The target is NAD kinase (nadK) from Syntrophomonas wolfei subsp. wolfei: MKIILVNNRFKENTEKKAQEIAGQLSALNVEVIIDNGLDEPYAGTVDFIMVLGGDGTMLRAARRYGQRAIPVLGVNMGTVGFLSNIEINELAEYLPLILREEYSLEARMMLEVAVFQQQSLLTRVFCLNELLLRSNSPRMLSFALEISGQKLEPYRGDGLIVSTTTGSTAYSLSAGGPIADPQLDAFIVTPVASHIINKRPLVVSPEREISLHLLEEREAIIGIDGQIKMDFGAENRVLIKRAPHPLLMVNLKAKPFFTSIDRSLQRQ

The starting binder is an antibody Fv, with heavy and light variable domains: VH: QVQLVQSGAEVKKPGSSVKVSCKASGGTFSSYAIHWVRQAPGQGLEWMGVIIPILGTADYNQRFKGRVTITADESTSTAYMELSSLRSEDTAVYYCARGHTYKTSSGYFDYWGQGTLVTVSS VL: DIVMTQTPLSLSVTPGQPASISCRSSQSLLHSSGFNYLHWYLQKPGQSPQLLIYLGSNRASGVPDRFSGSGSGTDFTLKISRVEAEDVGVYYCMQALRTPLTFGQGTKLEIK

Predicted structure:
Amino acid sequence: MKIILVNNRFKENTEKKAQEIAGQLSALNVEVIIDNGLDEPYAGTVDFIMVLGGDGTMLRAARRYGQRAIPVLGVNMGTVGFLSNIEINELAEYLPLILREEYSLEARMMLEVAVFQQQSLLTRVFCLNELLLRSNSPRMLSFALEISGQKLEPYRGDGLIVSTTTGSTAYSLSAGGPIADPQLDAFIVTPVASHIINKRPLVVSPEREISLHLLEEREAIIGIDGQIKMDFGAENRVLIKRAPHPLLMVNLKAKPFFTSIDRSLQRQ
Amino acid sequence: QVQLVQSGAEVKKPGSSVKVSCKASGGTFSSYAIHWVRQAPGQGLEWMGVIIPILGTADYNQRFKGRVTITADESTSTAYMELSSLRSEDTAVYYCARGHTYKTSSGYFDYWGQGTLVTVSS
Amino acid sequence: DIVMTQTPLSLSVTPGQPASISCRSSQSLLHSSGFNYLHWYLQKPGQSPQLLIYLGSNRASGVPDRFSGSGSGTDFTLKISRVEAEDVGVYYCMQALRTPLTFGQGTKLEIK
Repeated sequence: MKIILVNNRFKENTEKKAQEIAGQLSALNVEVIIDNGLDEPYAGTVDFIMVLGGDGTMLRAARRYGQRAIPVLGVNMGTVGFLSNIEINELAEYLPLILREEYSLEARMMLEVAVFQQQSLLTRVFCLNELLLRSNSPRMLSFALEISGQKLEPYRGDGLIVSTTTGSTAYSLSAGGPIADPQLDAFIVTPVASHIINKRPLVVSPEREISLHLLEEREAIIGIDGQIKMDFGAENRVLIKRAPHPLLMVNLKAKPFFTSIDRSLQRQ
Repeated sequence: QVQLVQSGAEVKKPGSSVKVSCKASGGTFSSYAIHWVRQAPGQGLEWMGVIIPILGTADYNQRFKGRVTITADESTSTAYMELSSLRSEDTAVYYCARGHTYKTSSGYFDYWGQGTLVTVSS
Repeated sequence: DIVMTQTPLSLSVTPGQPASISCRSSQSLLHSSGFNYLHWYLQKPGQSPQLLIYLGSNRASGVPDRFSGSGSGTDFTLKISRVEAEDVGVYYCMQALRTPLTFGQGTKLEIK
């Protein structure tokens, strides 16, 4: 059995714990690949991904490995979030089940994001939470949104969020979008500080294609999961679709989404 | 309690096809592999193929040379096995079974359907 | 394809006596994870198969401790320490190392 251990190298406790867990797994004849973010994603075949940390570490794992149909387990290291399933102090209890593959999976929709310059593909990335289009200057953006070729009235404001249902509790929520059940497949399209009062958040079928481009010269940024930034200008457009594969989240311990919303959203 | 409930017995002519359903209840459907196994009268068990509903992927025993198609409908928690170009030697009881994992191999079958008798006669 | 061979194909046992069933695979079933992907099922008369033993030696839930599995690699054994009337049926081993999954021929257990 081969496992990827994903940690955040900027948190000393996660690095030490990752080495400790790797040692425990190696003693059980499990091959362990540590991904602390420094190297390219491991390209070889693996059976399981264990994420040690909070939602941010899970987002990186999802972008790196989410299209490979590998089970991903979130292990909480202290900060309550939406994407962990078990606590670090419970890992020993659940490890026999992991090794026997006695767990269920929950699919989480991902976005496929393609950025073009004119007609040439510049980059393609996947994300779990959201794409953000925002102004990179004091001036507002004027931009076009198309949904499956249908042009909406132009947007004017600070930007726009295109989120998965998993991302509904992230930036989309702060911008006025709804909380969505992460078991649903949908896009949530949330304007950011719109000057057009009738631009409300939209919930859109996952079968749609969403396209964005600027209507005038402005400096803008595309943000991915709040962790990746790309320059975006009048010569660019972005196309957003449901990714070919969902993130496969491991479920070892019941974590009812609705009964935990208040605790997961609290600032402590 | 996980239960697998299959469609009723069928009598078919050679050259036709049959589609057997397997409805899961009492547990998570999409995250477990659903296998199909048949048993000719007085004979042993023969694995036909598998579907992984959460991935939408299927794998088949090549013995059936593309005559078998396995599908799943997550909205109804139902898997289907269709066997085409039926022959008299396809007379058997057809079982669905749930693997303990989402993988096509390495699994054991912890729950079985009641079986569906398909009789092929001219 | 991995061929599974069971012996004996038929077994007649006096109640209270032990029984032993052998299962041999044409290839090793020991995976690099350290597990043997070999499972045992019982099909009682008129019923669907039911899981008895998984991964060579683990008893499924509700299976009496008179059933035990042993072996590794290519040779596996199912033992019943004291046969009871409810144990009548056909026993199958199955490999799950790689597709197509394959069963042994079955061993019919009868009470004599």

The site centers on target residues L99 to A107, which run from a helix through an acidic loop into a strand, with M1, N29, D47, A69, P71 and L248 among their neighbors. Binder residues are marked heavy or light, and unmarked residues belong to the target. Numbering is sequential along each chain.

All structures and binding outcomes here are computed, and only experiments could confirm them. Each candidate is compared with the baseline, the best design so far. At first that is the starting Fv, which has no reliable bound pose.

## Candidate 1: heavy 54, light 55

Should heavy I54L with light L55N be considered a downgrade? No, it is predicted to be a lateral move. Neither version settles convincingly on the target, so there are no contacts to compare and the baseline stays.

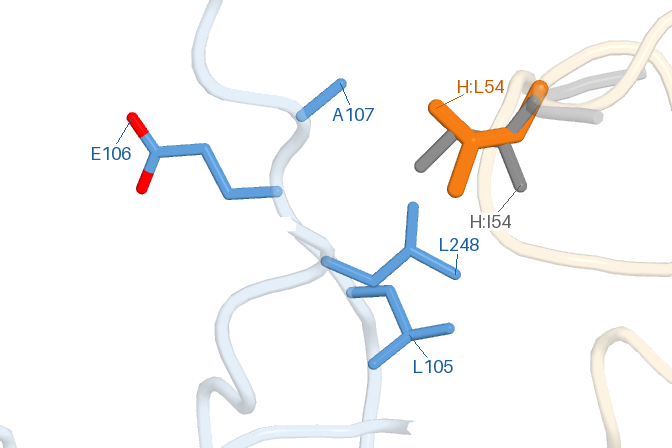
Heavy I54L near target L105, E106, A107 and L248, with the old side chain gray, the new one orange and target residues blue. In every panel, a dashed line is a polar contact in that particular model; some don't hold up in repeat predictions, and the text doesn't count them.

## Candidate 2: two tyrosines

Is binding preserved, improved or reduced after heavy S31Y and heavy I54Y? It is predicted to stay just as poor. Tyrosines offer broad surfaces for packing, but these two yield no dependable pose, and neither is kept.

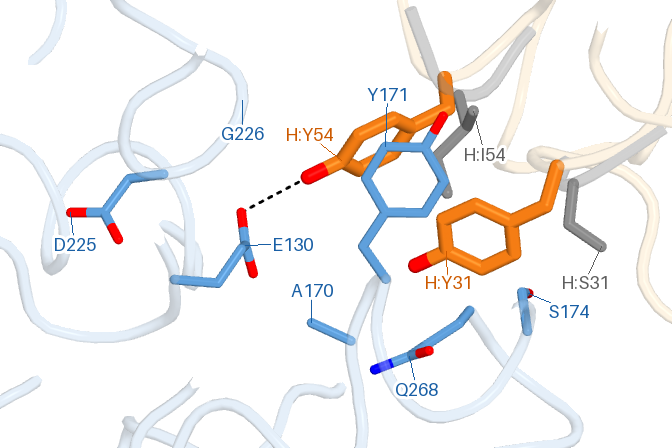
Heavy I54Y and S31Y, with the old binder laid onto the new pose, near target residues including E130, Y171 and D225.

## Candidate 3: heavy 106, light 98

Might heavy S106T with light R98Q be expected to bind more poorly? No, predicted binding is similar. Adding a methyl group in CDR-H3 and removing a positive charge in CDR-L3 leaves the placement uncertain, and the starting design remains the baseline.

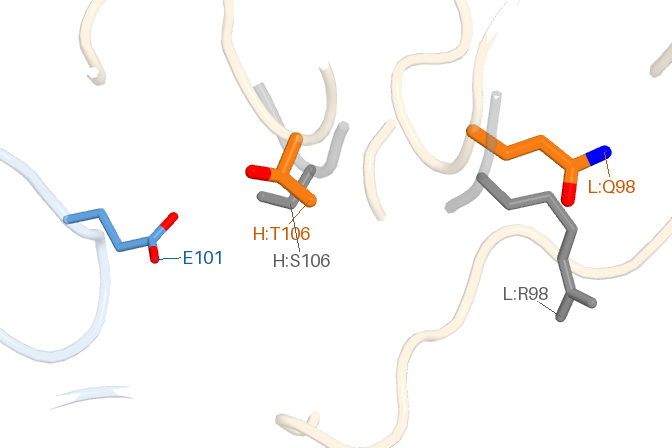
Heavy S106T and light R98Q, shown with target E101.

## Candidate 4: light 55 and 98

Do light L55R and light R98Q make a poorer binder? No, a better one is predicted. A credible pose appears, with light R55 lying against target R100 and hydrogen bonding to its backbone, while light Q98 makes no lasting contact.

The new arginine is the likelier contributor, since light R98Q did not help in candidate 3, but neither is tested alone. Both carry forward.

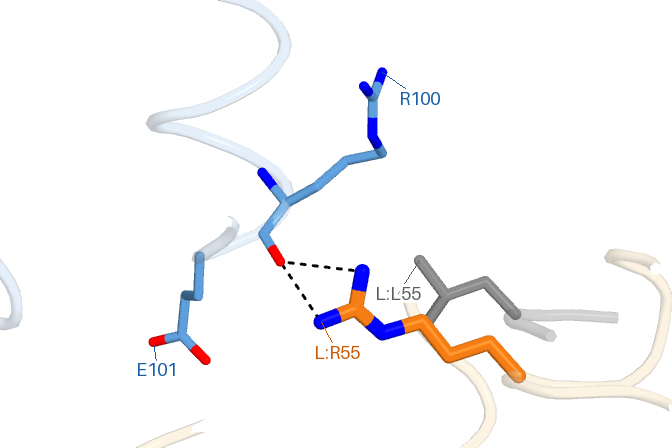
Light L55R beside target R100 and E101.

## Candidate 5: the same two positions

What's the verdict on light R55L with light Q98Y? Unfavorable, with weaker predicted binding. The pose becomes unreliable again. Leucine cannot supply the side-chain hydrogen bond to the R100 backbone, which may matter in this baseline, though the new tyrosine could also be responsible. Both are dropped.

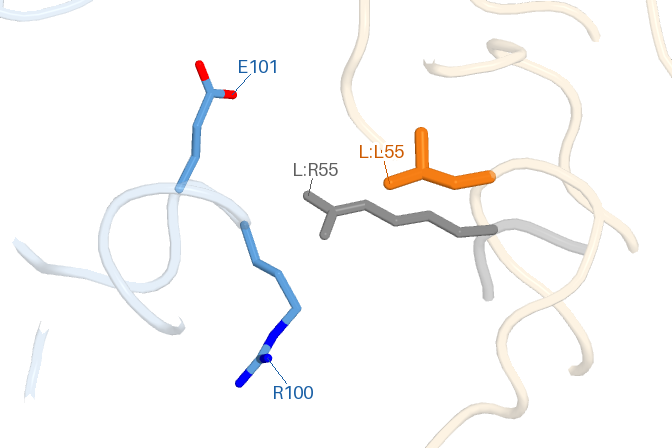
Light R55L beside target R100 and E101.

## Candidate 6: across both chains

Does binding drop with heavy H35S, Y102W and S106H plus light S33I and R55L? No, it is predicted to climb, and all five carry forward.

Heavy W102 keeps the tyrosine's packing against P71 and L105 and adds packing and a hydrogen bond with Y103. Heavy H106 hydrogen bonds to E101 and light I33 rests against M1, where the shorter serines only grazed these partners. Light L55 still leans on R100 without the backbone bond, and heavy 35 has no stable contact either way.

Elsewhere, heavy H100 now bonds to the R100 backbone and packs against E102, and heavy K103 meets E101. Heavy S31 loses its bond to the L105 backbone, and heavy L55 leaves A69. Larger side chains plausibly fill the interface better, with heavy H100 making the light arginine dispensable, but no single substitution can take the credit.

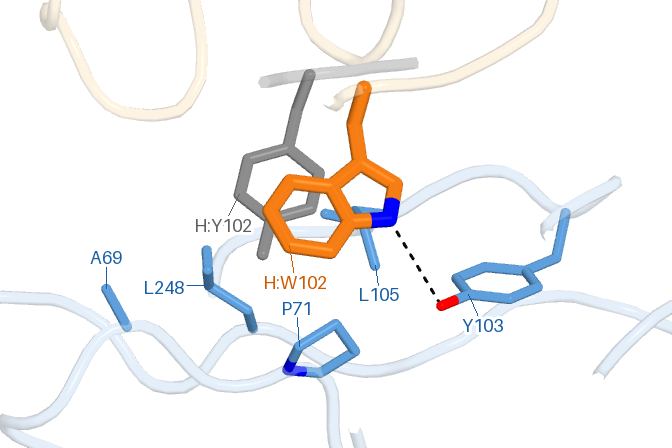
Heavy Y102W among target A69, P71, Y103, L105 and L248.

## Candidate 7: light 35 and 37

Is light F35Q with light Y37H a downgrade? Yes, a large one in the prediction. Light F35 had covered L99 and R100, while light Y37 only brushed E101. Now no trustworthy pose remains, perhaps because polar glutamine is a poor replacement for a nonpolar ring. The baseline stands.

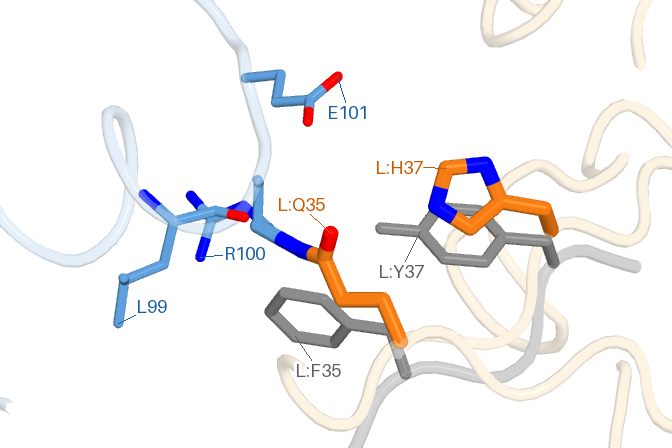
Light F35Q and Y37H with target L99, R100 and E101.

## Candidate 8: heavy 31 and 106

Do heavy S31I and heavy H106R preserve, improve or reduce binding? They sharply reduce predicted binding and are discarded. Heavy S31 had fitted against S104 and L105, and heavy H106 had bonded to E101, but the pose is now uncertain. Arginine might seem a natural partner for glutamate, yet either larger side chain may fit badly.

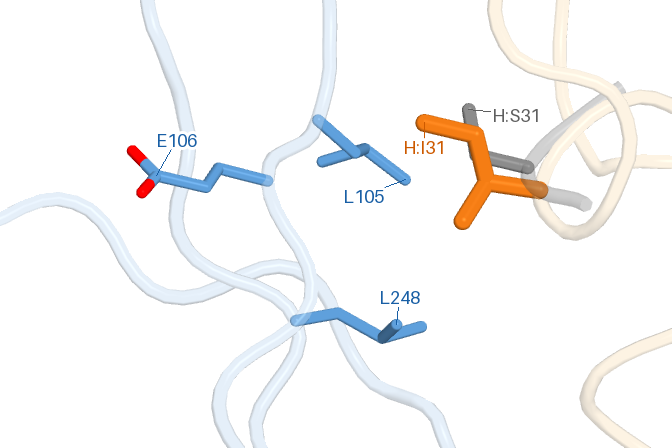
Heavy S31I near target L105, E106 and L248, with the old binder laid onto the new pose.

## Candidate 9: heavy 35 and 56

Might heavy S35H with heavy G56D bind more poorly? No, it is expected to bind slightly better. Neither position holds a target contact before or after, so the contacts do not explain the small gain. Both enter the baseline.

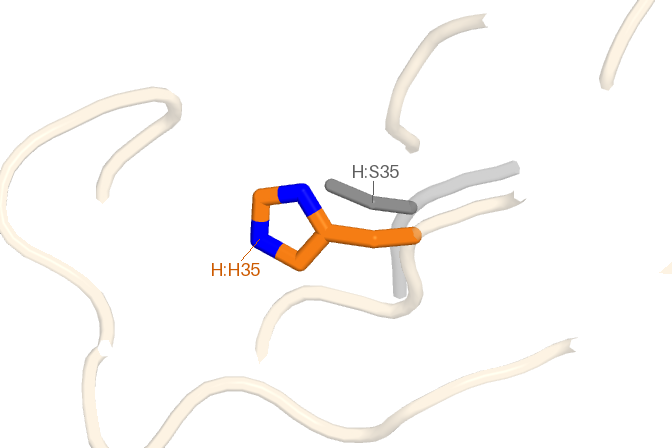
Heavy S35H, with no target residue close enough to draw.

## Candidate 10: two isoleucines

Is the candidate with light H31I and light F35I a poorer binder? No, it is modelled as about equivalent. Light 31 loses a glancing touch on M1, and light 35 keeps R100 but lets go of L99. A new salt bridge from heavy K103 to D47 may offset those losses. The baseline is unchanged.

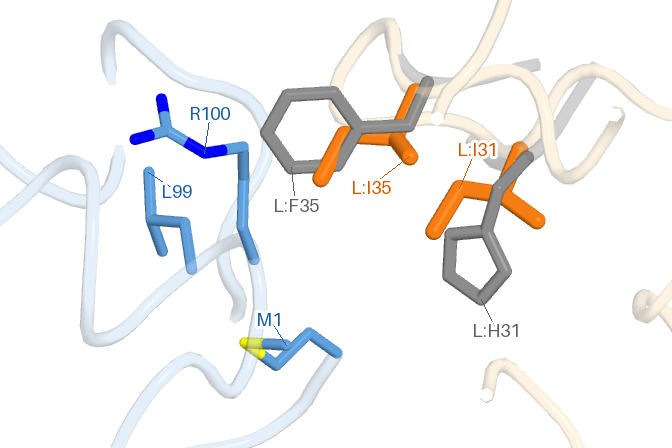
Light F35I and H31I with target M1, L99 and R100.

## Candidate 11: heavy 32 and 101

What's the verdict on heavy Y32T with heavy T101H? Very unfavorable, with far weaker predicted binding and no reliable pose. Heavy Y32 had rested on S104, and heavy T101 had skimmed E101. Losing the first ring may remove support, or adding the second may crowd CDR-H3. Neither is kept.

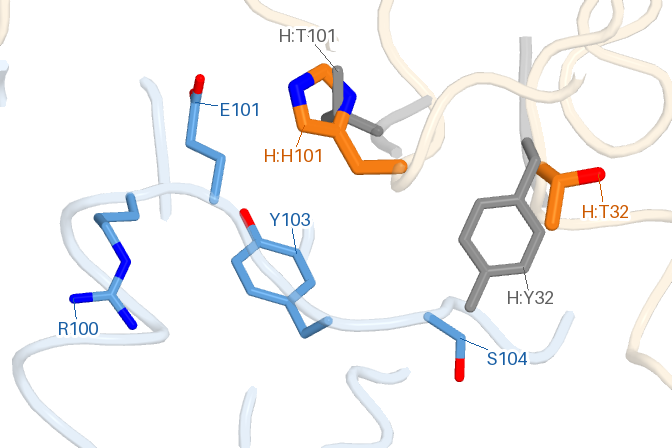
Heavy T101H and Y32T with target R100, E101, Y103 and S104.

## Candidate 12: heavy 56, light 36

Does binding fall with heavy D56G and light N36T? Yes, computed binding slips slightly, so the baseline holds. Neither position engages the target steadily. Heavy K103 gains a salt bridge to D47 and light H31 settles against M1, so the contacts leave the dip unexplained.

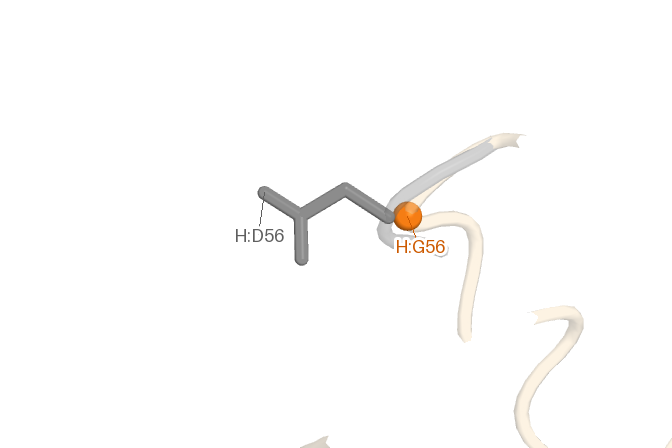
Heavy D56G, with no target residue within drawing range.

## Candidate 13: heavy 56 and 106

Should heavy D56G with heavy H106Q count as a downgrade? Yes, a severe one is predicted, and the pair is rejected. The pose dissolves into uncertainty, along with the hydrogen bond from heavy 106 to E101.

Because heavy D56G accompanied only a slight loss in candidate 12, suspicion falls on the glutamine. Together with candidate 8, this suggests that histidine's shape matters as well as its ability to hydrogen bond.

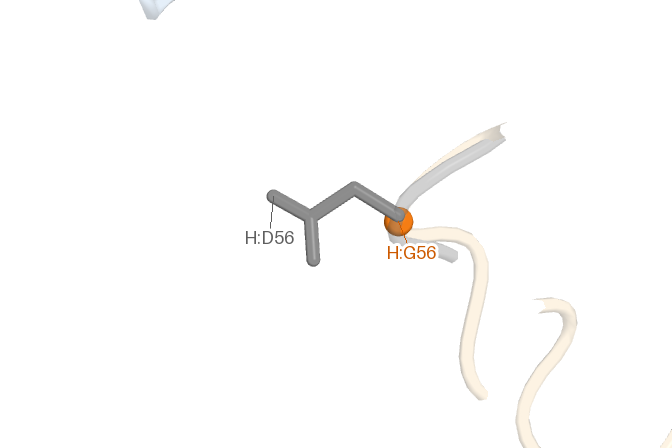
Heavy D56G, with the old binder laid onto the new pose and no target residue near enough to draw.

## Candidate 14: heavy 56, light 58

Is binding preserved, improved or reduced following heavy D56G and light N58E? Improved, by prediction, and both carry forward. Neither position has a persistent contact to explain it. Since heavy D56G brought no gain in its other pairings, the glutamate is the likelier cause, possibly through attraction to positively charged R100.

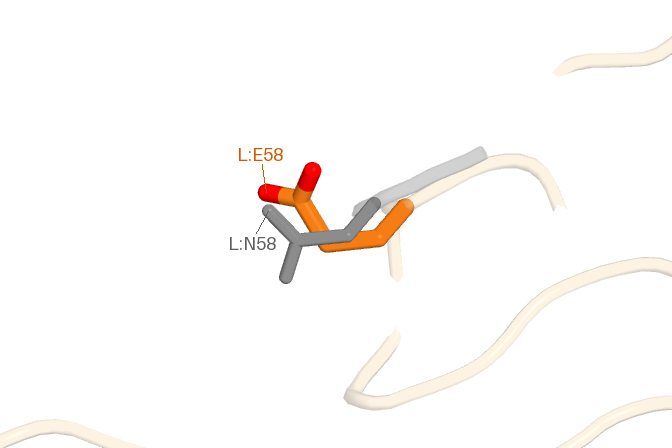
Light N58E, with no target residue close enough to show.

## Candidate 15: heavy 50, light 32 and 35

Might heavy V50G with light S32D and F35L weaken binding? No, better binding is expected, and all three join the baseline. Light D32 keeps a hydrogen bond to N29 through its own backbone, light L35 retains R100 while giving up L99, and heavy 50 remains without a steady partner.

Heavy T101 gains a bond to the E101 backbone, while heavy S31 stops packing against L105. The benefit may come from a subtle reseating of the loops, though its source is not isolated.

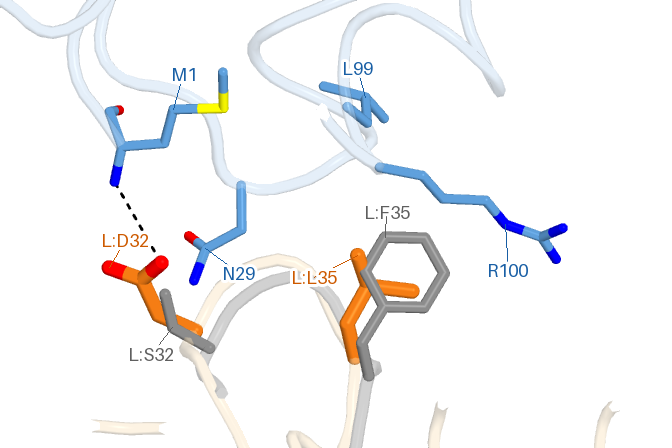
Light F35L and S32D with target M1, N29, L99 and R100.

## Candidate 16: two aromatic rings

Do heavy I54F and light L35Y make a poorer binder? Yes, a far poorer one in the prediction, and neither is kept. The partners are unchanged: L105, A107 and L248 for heavy 54, and R100 for light 35.

However, heavy Y108 loses its hydrogen bond to E102 and light H31 comes off M1, even as heavy S31, Y32 and T101 gain packing. The bulkier rings may shift the Fv enough to spoil contacts elsewhere.

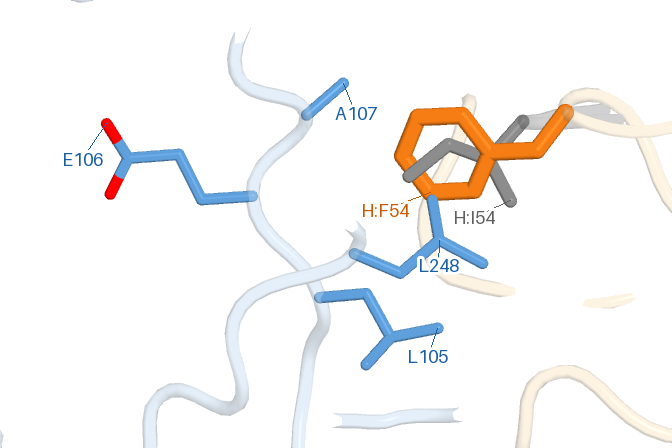
Heavy I54F against target L105, E106, A107 and L248.

## Candidate 17: branching and charge

What's the verdict on heavy L55I and Y108R with light I33L and E58L? Strongly unfavorable for predicted binding, so the baseline stays. Heavy I55 keeps L248 but loses A69, and light L58 trades a salt bridge with R100, which the baseline's glutamate has by now formed, for a faint touch. Light H31 also leaves M1.

In exchange, heavy R108 makes a salt bridge with E102 in place of a hydrogen bond, light L33 reaches beyond M1 to V30 and L99, and heavy S31, Y32 and T101 add packing. The lost charge pair may outweigh these gains, but any of the four substitutions could contribute.

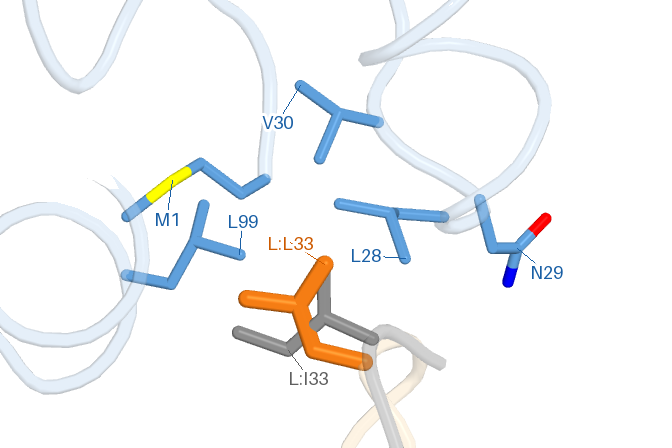
Light I33L among target M1, L28, N29, V30 and L99.

## Candidate 18: heavy 57 and 58, light 31 and 58

Does binding drop with heavy T57K and A58T plus light H31R and E58D? No, it is predicted to rise, and all four are kept. Light R31 preserves the packing against M1 and adds a salt bridge to D47, a pairing that suits arginine's long stem and charged tip. Light D58, though shorter, still bridges to R100.

The two heavy substitutions make no stable contact, and heavy T101 loses its bond to the E101 backbone. The new salt bridge is a plausible, though unisolated, source of the gain.

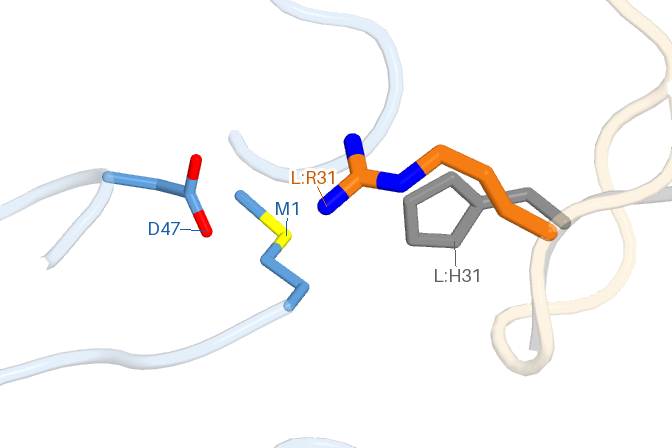
Light H31R with target M1 and D47.

## The resulting design

Candidate 18 is the best overall, with a confidently modelled interface and far better predicted binding than the start: VH: QVQLVQSGAEVKKPGSSVKVSCKASGGTFSSYAIHWVRQAPGQGLEWMGGIIPILGKTDYNQRFKGRVTITADESTSTAYMELSSLRSEDTAVYYCARGHTWKTSHGYFDYWGQGTLVTVSS VL: DIVMTQTPLSLSVTPGQPASISCRSSQSLLRDIGLNYLHWYLQKPGQSPQLLIYLGSDRASGVPDRFSGSGSGTDFTLKISRVEAEDVGVYYCMQALQTPLTFGQGTKLEIK

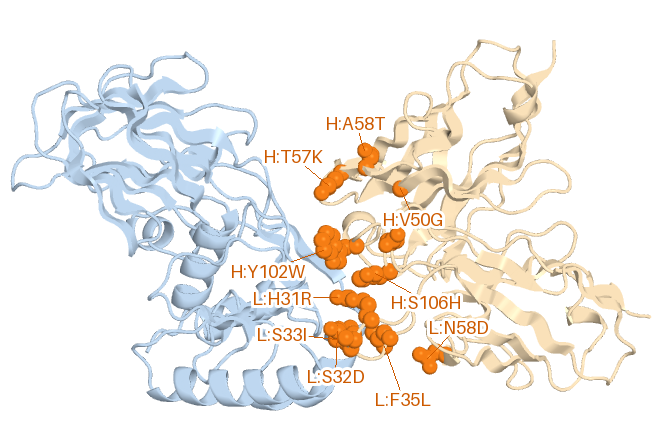
The final complex, with the target pale blue, the binder pale orange and side chains that differ from the start as orange spheres.

## What this target wants

The predictions favor polar partners for the target's charged stretch. Heavy H106 and K103 engage E101, heavy Y108 hydrogen bonds to E102, heavy H100 bonds to the R100 backbone, and an acid at light 58 pairs with R100's charge. Nearby, light R31 meets D47 and the backbone of light 32 holds N29.

Around these, they favor nonpolar side chains of the appropriate size: tryptophan at heavy 102 over P71 and L105, isoleucine and leucine at heavy 54 and 55 around L248, isoleucine at light 33 on M1, and leucines at light 35 and 55 against R100.

They argue against swapping heavy H106 for arginine or glutamine, putting glutamine or tyrosine at light 35, enlarging heavy 31, 54 or 101, replacing the tyrosines at heavy 32 and 108, or removing the acid at light 58. Each warning comes from substitutions made in combination, so it is tentative. Added contacts alone do not ensure better predicted binding, especially when existing polar contacts are lost along the way.